Researcher: The surface this nanobody covers is a stretch of strands and adjoining loops on a nitroreductase family deazaflavin-dependent oxidoreductase from Chloroflexota.

Target: MASTPSKTMRKVLQAGNGLHVALYRQSSGKFANRIANLPVLLITTFGRKSGKPYTNPVVYIKEGQDFVVSATNGGSDTVPGWYLNLKSRPEAQIEVGQTVYRVQVTITEGEERSRLYEKFKTASSNFVKYEKDTSRVLPVIRLTPINQKEV

Starting binder: QVQLVESGGGVVQPGRSLRLSCAASGFSSFGLVDGWYRQAPGKQRELVASIFGALGSTNYADSVKGRFTISRDNSKNTMYLQMNSLKPEDTAVYYCATYTFTRRTREITEHWGQGTQVTVSS

Here is the predicted structure of the unmutated complex.
């Protein structure tokens, strides 16, 4: 079972997360666009109580017009904050390379969740490890672009 | 320059209603998420209600659920807060705010109005 990171490790991860986002944005996704050889998008969600924006790099796979992500948190037993924000608000902004999308959020369940998670496992053995490291069912989220004229 | 202007505050008796308006200028539409916040004397500012993105989903603080309704009229570049069944505890300065994203610079910027006072007293 994966353990919860220490306060010191959380601060190191947060600092690395901030640098990752900055490099991705500054290069318009030309740099820092992979984690463990898998493509990365940035997802911006809004705090449930604060209303403040939070941006996180997340590995994704494509399915049709949709982007699919999983809230693995590296196999930790705790869910990432961005996932909790998505549960309260079924819309987010994502940055995929040079393209910015507003997306509708669908948290998948049952056979659909499992089918999509198998695609992650096929893409990287890390997702096999994450599933093994935790007792929680790892959420898989479908992000469907919304047609919109401007932000 | 982006500007948000609140209106509709005032002094009312408990149980009455007010409708706050937040008019926006300096951009073509409201941002990624738009919201109403309030700050009572001696308290920290708190989120009251928000309306999100193109889908228009809403979120409310527990203390106002069922009494307050947030809405948006994009053709008028205006956001509203309908406040029904007002209580003395709702007394506060109410602020509208928006978070906008600039595609070219990839920056998220917050914008706030100056606030409008709502006082609920018998």
């Amino acid at each position: 079972m994966a353990s919860t990171p220490s306060k010191t490790m959380r601060k190191v991860l947060q600092a690395g997360n901030g640098l990752h986002v900055a490099l991705y944005r500054q290069s318009s996704g030309k740099f820092a666009n992979r984690i463990a050889n898998l493509p990365v998008l940035l997802i911006t969600t809004f705090g449930r109580k604060s209303g403040k924006p939070y941006t996180n790099p997340v590995v994704y796979i494509k399915e049709g017009q949709d982007f699919v992500v999983s809230a693995t948190n590296g196999g930790s037993d705790t869910v990432p904050g961005w996932y909790l924000n998505l549960k309260s608000r079924p819309e987010a902004q994502i940055e995929v390379g040079q393209t910015v999308y507003r997306v509708q959020v669908t948290i998948t369940e049952g056979e659909e969740r499992s089918r999509l998670y198998e695609k992650f496992k096929t893409a990287s053995s890390n997702f096999v490890k994450y599933e093994k490291d935790t007792s929680r069912v790892l959420p898989v989220i479908r992000l469907t672009p919304i047609n919109q004229k401007e932000v | 320059q982006v500007q948000l202007v609140e209106s509709g505050g005032g002094v009312v008796q408990p149980g009455r209603s007010l409708r706050l308006s937040c008019a926006a200028s300096g951009f073509s539409s409201f941002g990624l998420v738009d919201g109403w916040y309030r700050q009572a004397p001696g308290k920290q500012r708190e989120l009251v209600a928000s309306i999100f993105g193109a889908l228009g989903s809403t979120n409310y603080a527990d203390s106002v659920k069922g009494r307050f309704t947030i809405s948006r009229d994009n053709s008028k570049n205006t956001m509203y807060l309908q406040m029904n069944s007002l209580k003395p505890e709702d007394t506060a300065v109410y602020y509208c705010a928006t978070y906008t994203f600039t595609r070219r610079t990839r920056e998220i910027t917050e914008h706030w109005g100056q606030g409008t006072q709502v006082t609920v007293s018998s």

What sits at the interface?

Modeller: Numbering sequentially along each chain, with no antibody scheme, the binder's CDR1 meets target Phe46, CDR2 lies by target Glu91, and CDR3 reaches target Pro53, Glu95 and Val100. All structures and effects on binding are computed, not measured.

Researcher: Each step is compared with the incumbent, the best design so far. What does S29E+F101V do?

Modeller: It ranks far lower. In CDR3, Phe101 rests against target Gln93, Glu95 and Val100, whereas valine only grazes Gln93. Binder position 29 makes no lasting contact either way, so lost packing is plausible, though neither mutation is isolated.

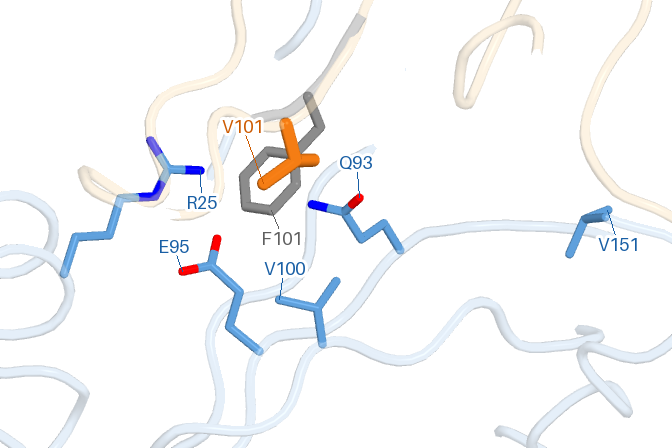
F101V, with the old side chain gray, the new one orange, and target residues including Gln93, Glu95 and Val100 blue. In every panel, a dashed line is a polar contact in that particular model; only those that persist from model to model count as bonds in the text.

Researcher: And R103L, also in CDR3?

Modeller: It ranks higher and becomes the incumbent. Arginine hardly reaches target Val100 and Gln148, while leucine settles against Val100, Lys149 and Val151, probably suiting their nonpolar surfaces.

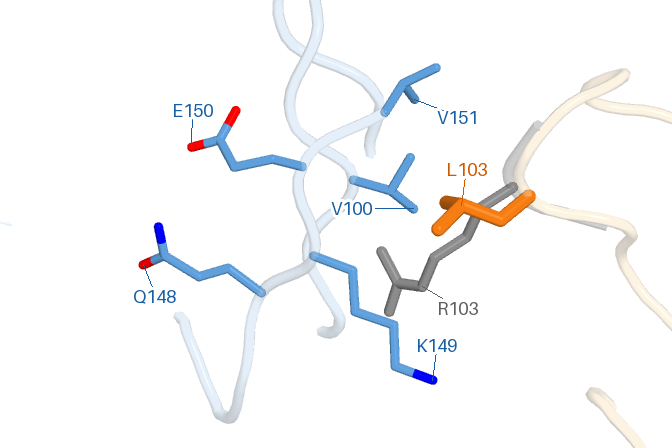
R103L beside target Val100, Lys149 and Val151.

Researcher: L32I+V33L, in CDR1?

Modeller: The ranking is essentially unchanged, so neither is kept. Both positions still touch target Phe46, but Ile32 loses target Gln93 and Arg102. New framework hydrogen bonds may compensate.

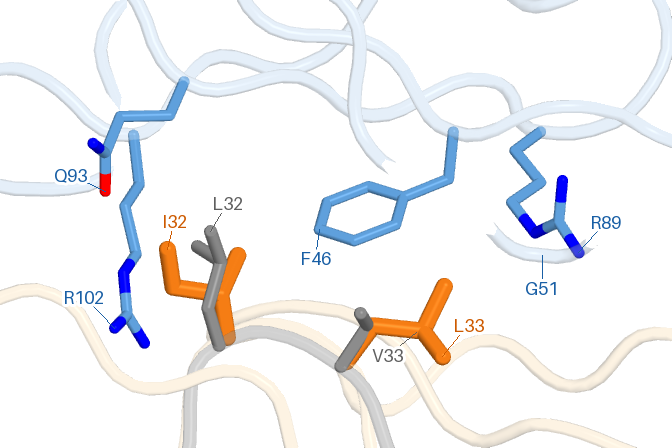
L32I+V33L near target Phe46, Gln93 and Arg102.

Researcher: What about R106Y?

Modeller: It is computed to be strongly unfavorable. CDR3's Arg106 forms a salt bridge with target Glu95, hydrogen-bonds to the Gly97 backbone and lies against Arg25 and Val151. The variant cannot be placed reliably, perhaps because tyrosine lacks the charge.

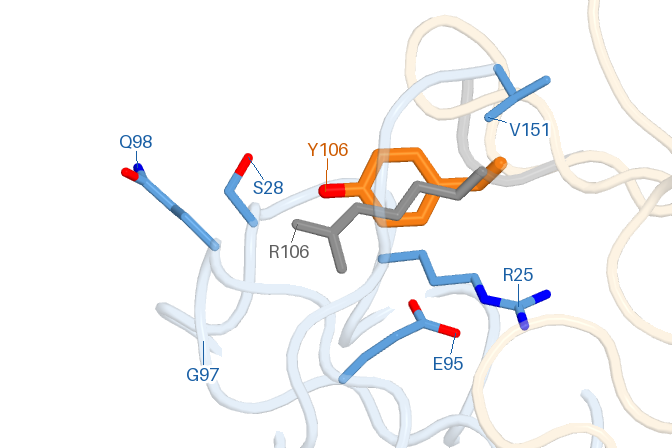
R106Y near target Arg25, Glu95 and Gly97.

Researcher: L32A+F52R+F101I?

Modeller: This ranks far lower, with no dependable binding geometry. Binder Leu32 and CDR2's Phe52 both cover target Phe46 and Arg102 in the incumbent. Shrinking one, charging the other and removing the binder's Phe101 ring probably sacrifices too much packing.

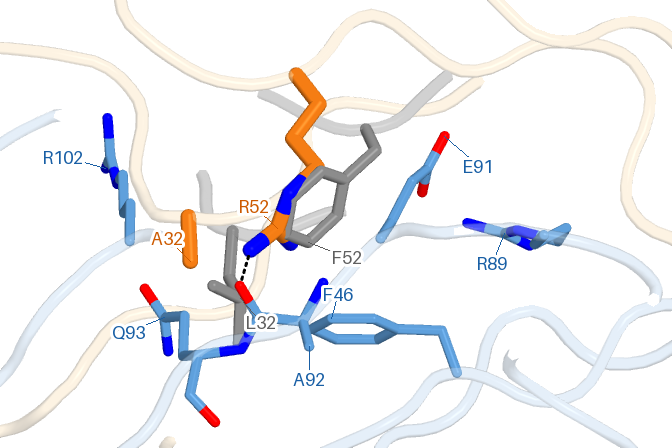
F52R and L32A around target Phe46, Glu91 and Arg102.

Researcher: How does D34M+G53P+L103R fare?

Modeller: About level, and the incumbent stays. Binder position 34 remains out of steady contact, and 53 still grazes target Arg102. Arg103 trades leucine's packing for hydrogen bonds to target Gln148 and the Val100 backbone, so polar contacts seem workable in this combination.

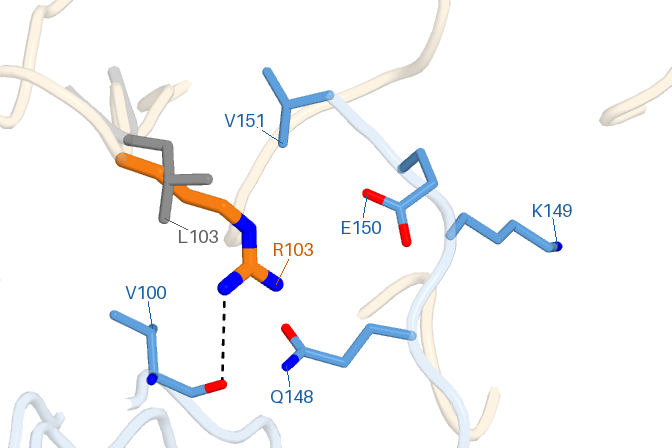
L103R beside target Val100 and Gln148.

Researcher: R106K?

Modeller: It ranks lower. Lysine stays against target Arg25 but loses the Glu95 salt bridge, the Gly97 hydrogen bond and the Val151 contact. Charge alone appears insufficient without arginine's reach and branched hydrogen-bonding group.

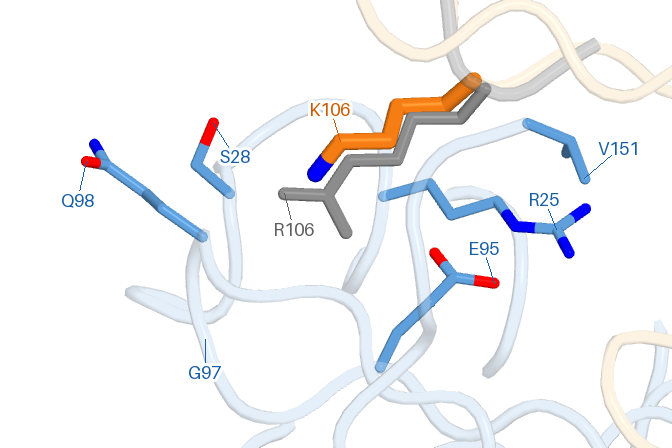
R106K near target Arg25, Glu95 and Gly97.

Researcher: And L55V+Y99R?

Modeller: The pair is computed to be very unfavorable. In the incumbent, CDR2's Leu55 contacts target Glu91 and Ile146, and CDR3's Tyr99 lies on target Lys52 and Pro53. That lysine might repel arginine, but the variant's placement is too uncertain to tell.

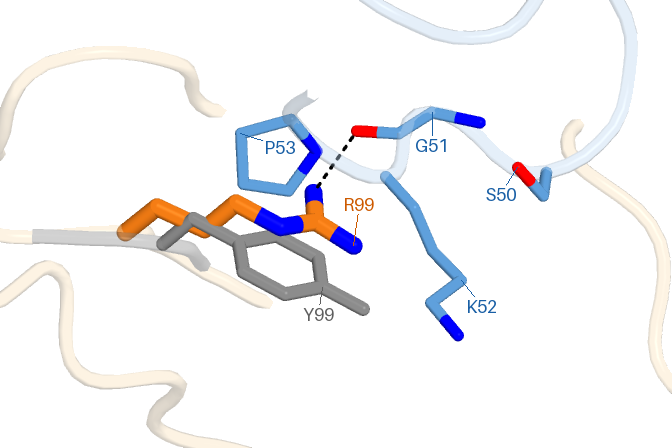
Y99R beside target Lys52 and Pro53.

Researcher: L32I+L103R+E107P?

Modeller: It falls far below the incumbent, with no reliable arrangement. The first two mutations alter residues touching target Phe46 and Val100, yet each appears in an earlier neutral combination. Binder Glu107 has no steady contact, so proline may distort CDR3, or the mutations may be incompatible together.

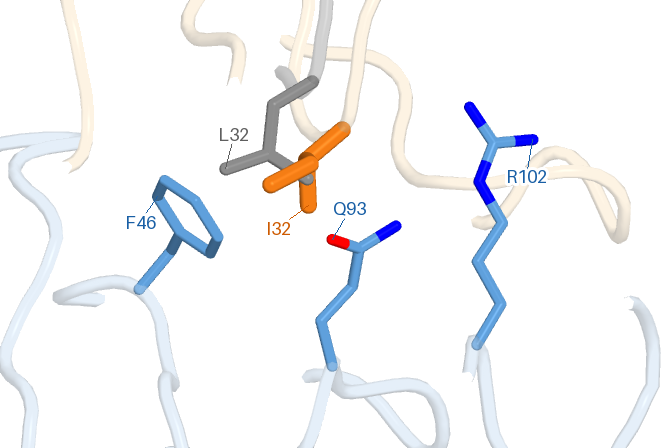
L32I near target Phe46, Gln93 and Arg102.

Researcher: What happens with L103Y+R106Y?

Modeller: It ranks much lower. Tyr103 retains leucine's partners. Tyr106 lies against target Arg25, Glu95 and Val151 without the salt bridge or backbone hydrogen bond. Given the result for R106Y alone, packing seems a poor substitute for those bonds.

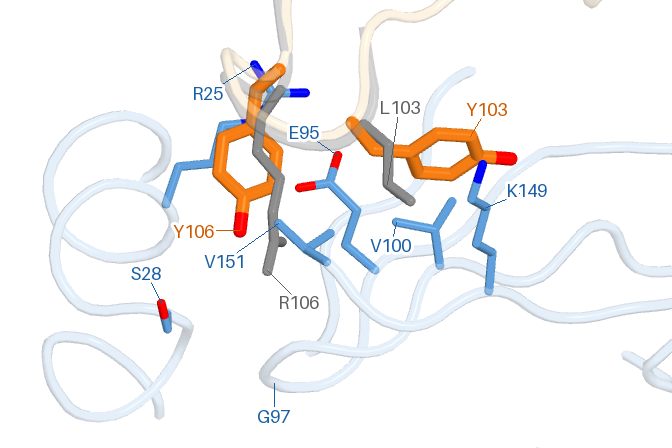
L103Y+R106Y among target Arg25, Glu95, Val100 and Val151.

Researcher: V33Y+F101V?

Modeller: This is computed to be strongly unfavorable, leaving the pose uncertain. Tyrosine may crowd the spot where binder Val33 meets target Phe46, but F101V again removes a well-packed ring, so the causes cannot be separated.

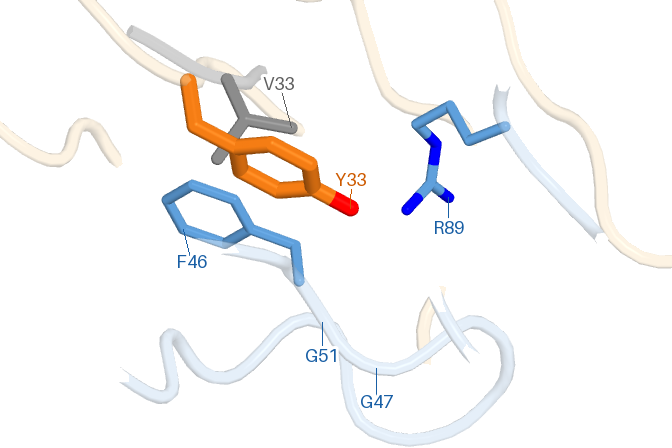
V33Y near target Phe46, Gly51 and Arg89.

Researcher: V33L+T109W?

Modeller: It ranks higher, and both mutations carry forward. Leu33 keeps the contact with target Phe46. Where CDR3's Thr109 has no steady partner, tryptophan spreads over target Met9, Arg10 and Lys11. Binder Tyr99 also gains target Val12 and Phe46 while leaving Lys52. The wider interface plausibly helps, though neither mutation is tested alone.

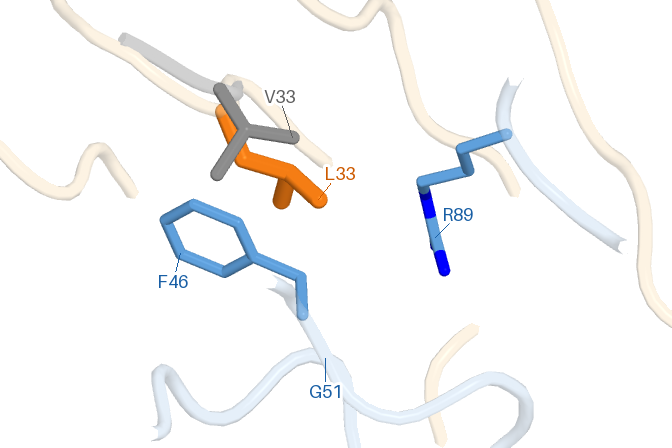
V33L near target Phe46, with the old binder laid onto the new pose.

Researcher: What about G53L+Y99D?

Modeller: That ranks far lower and yields no trustworthy pose. Aspartate replaces a ring lying against target Val12, Phe46 and Pro53, probably a poor setting for a charge. Leucine also adds bulk where CDR2's Gly53 skims target Glu91 and Arg102.

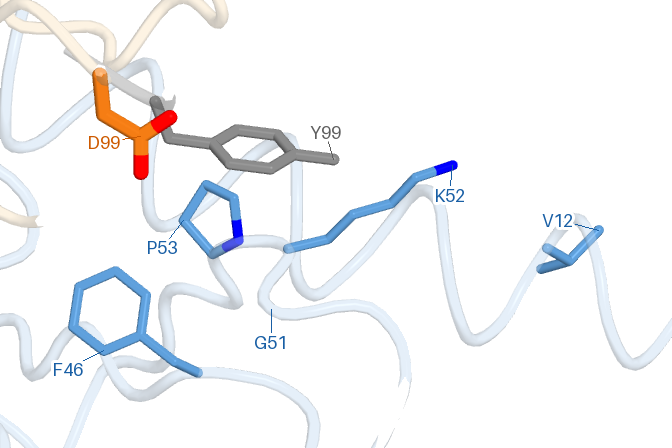
Y99D among target Val12, Phe46 and Pro53.

Researcher: S57T, in CDR2?

Modeller: It makes little difference and is not kept. Serine brushes target Pro90, and the similarly small, polar threonine only brushes Pro90 and Ser88.

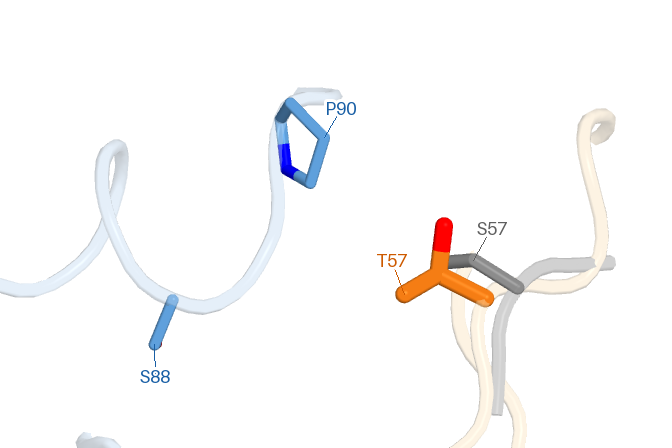
S57T beside target Ser88 and Pro90.

Researcher: And S57Y+L103K?

Modeller: The pair is computed to be unfavorable. Tyr57 gains packing against target Pro90 and Glu91, but binder Leu55 loses its own against target Glu91 and Ile146. Lys103 gives up all of leucine's contacts. Either loss could outweigh the gain.

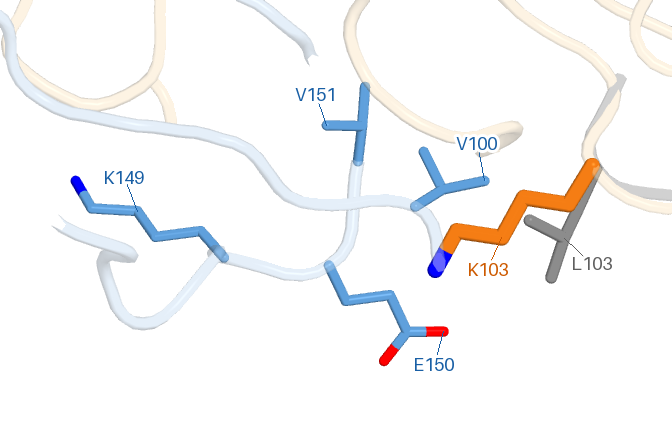
L103K near target Val100, Lys149 and Val151.

Researcher: L33Y+L103I+R106W?

Modeller: It ranks far lower, with no reliable placement. Tryptophan cannot reproduce the salt bridge to target Glu95, which fits the other Arg106 replacements, but the mutations facing target Phe46 and Val100 may contribute.

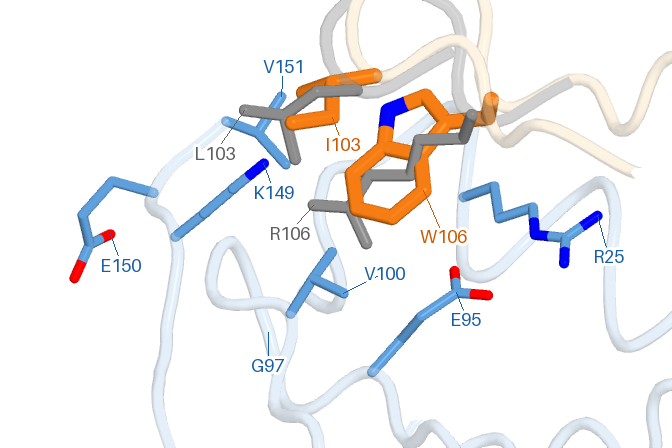
R106W and L103I near target Glu95, Val100 and Val151.

Researcher: What does I108Q do?

Modeller: It is computed to be highly unfavorable. CDR3's Ile108 nestles against target Val12 and Pro53 and pairs backbone to backbone with Val12. The variant's pose is uncertain, but a polar amide presumably suits this nonpolar patch poorly.

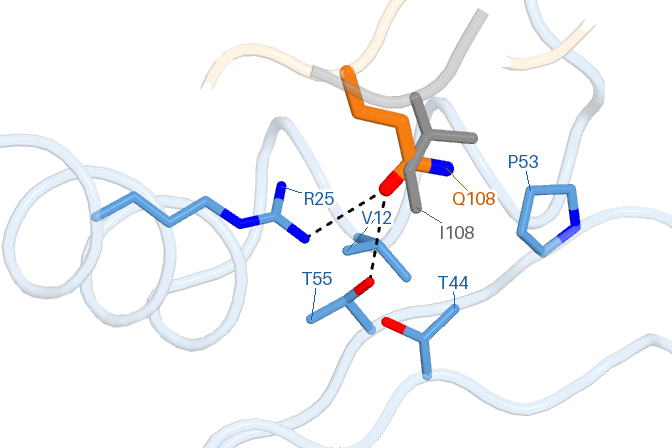
I108Q beside target Val12 and Pro53.

Researcher: S28I+F30G+G31I, in CDR1?

Modeller: This ranks higher and becomes the incumbent. None of the replaced residues holds a steady contact, whereas Gly30 and Ile31 both hydrogen-bond through their backbones to target Arg102. Ile28 has no regular partner, and binder Phe52 leaves target Phe46. The loop probably rearranges, and no single mutation can be credited.

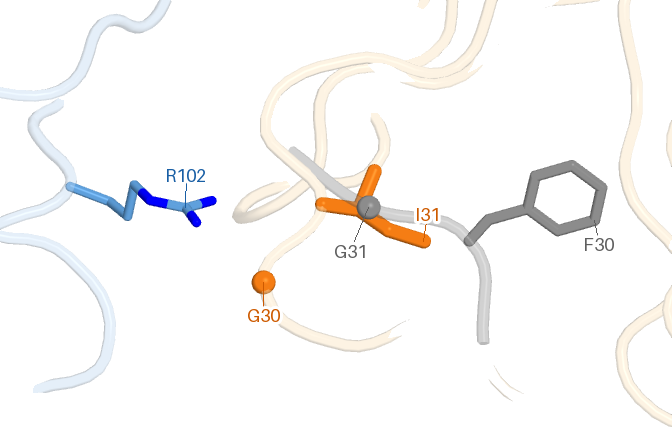
F30G and G31I beside target Arg102, with the old binder laid onto the new pose.

Researcher: Which design ranks highest overall?

Modeller: That one, carrying S28I+F30G+G31I+V33L+R103L+T109W. It ranks far above the start, and its interface is predicted with confidence.

Final binder: QVQLVESGGGVVQPGRSLRLSCAASGFISGILLDGWYRQAPGKQRELVASIFGALGSTNYADSVKGRFTISRDNSKNTMYLQMNSLKPEDTAVYYCATYTFTLRTREIWEHWGQGTQVTVSS

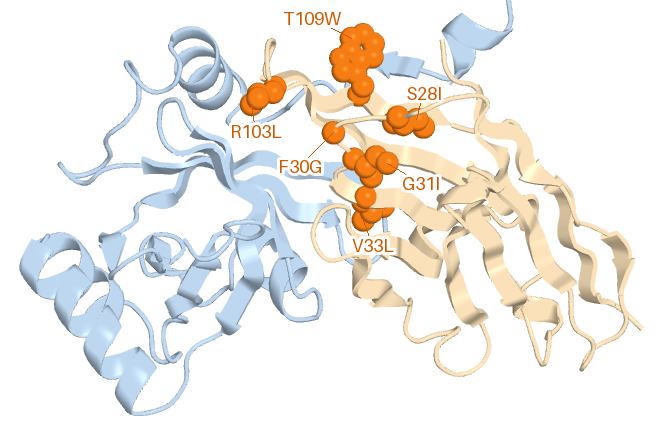
The final complex, with the target pale blue, the binder pale orange and side chains that differ from the start as orange spheres.

Researcher: What does this target want from a binder?

Modeller: The predictions favor a CDR3 with Arg106 to pair with target Glu95, nonpolar Ile108 against target Val12 and Pro53, and, less strictly, Leu103 on target Val100. Single mutations support those choices.

Combined mutations suggest keeping aromatic rings at binder positions 99 and 101, tryptophan at 109 over target Met9 to Lys11, and aliphatic side chains at 32 and 33 against target Phe46. The top design also offers backbone hydrogen bonds from CDR1 to target Arg102 and from CDR2 to target Glu91.

On the binder, the predictions argue against replacing Arg106, even with lysine, or putting glutamine at 108. More tentatively, they disfavor charge at 99, smaller side chains at 101, tyrosine at 33 and proline at 107.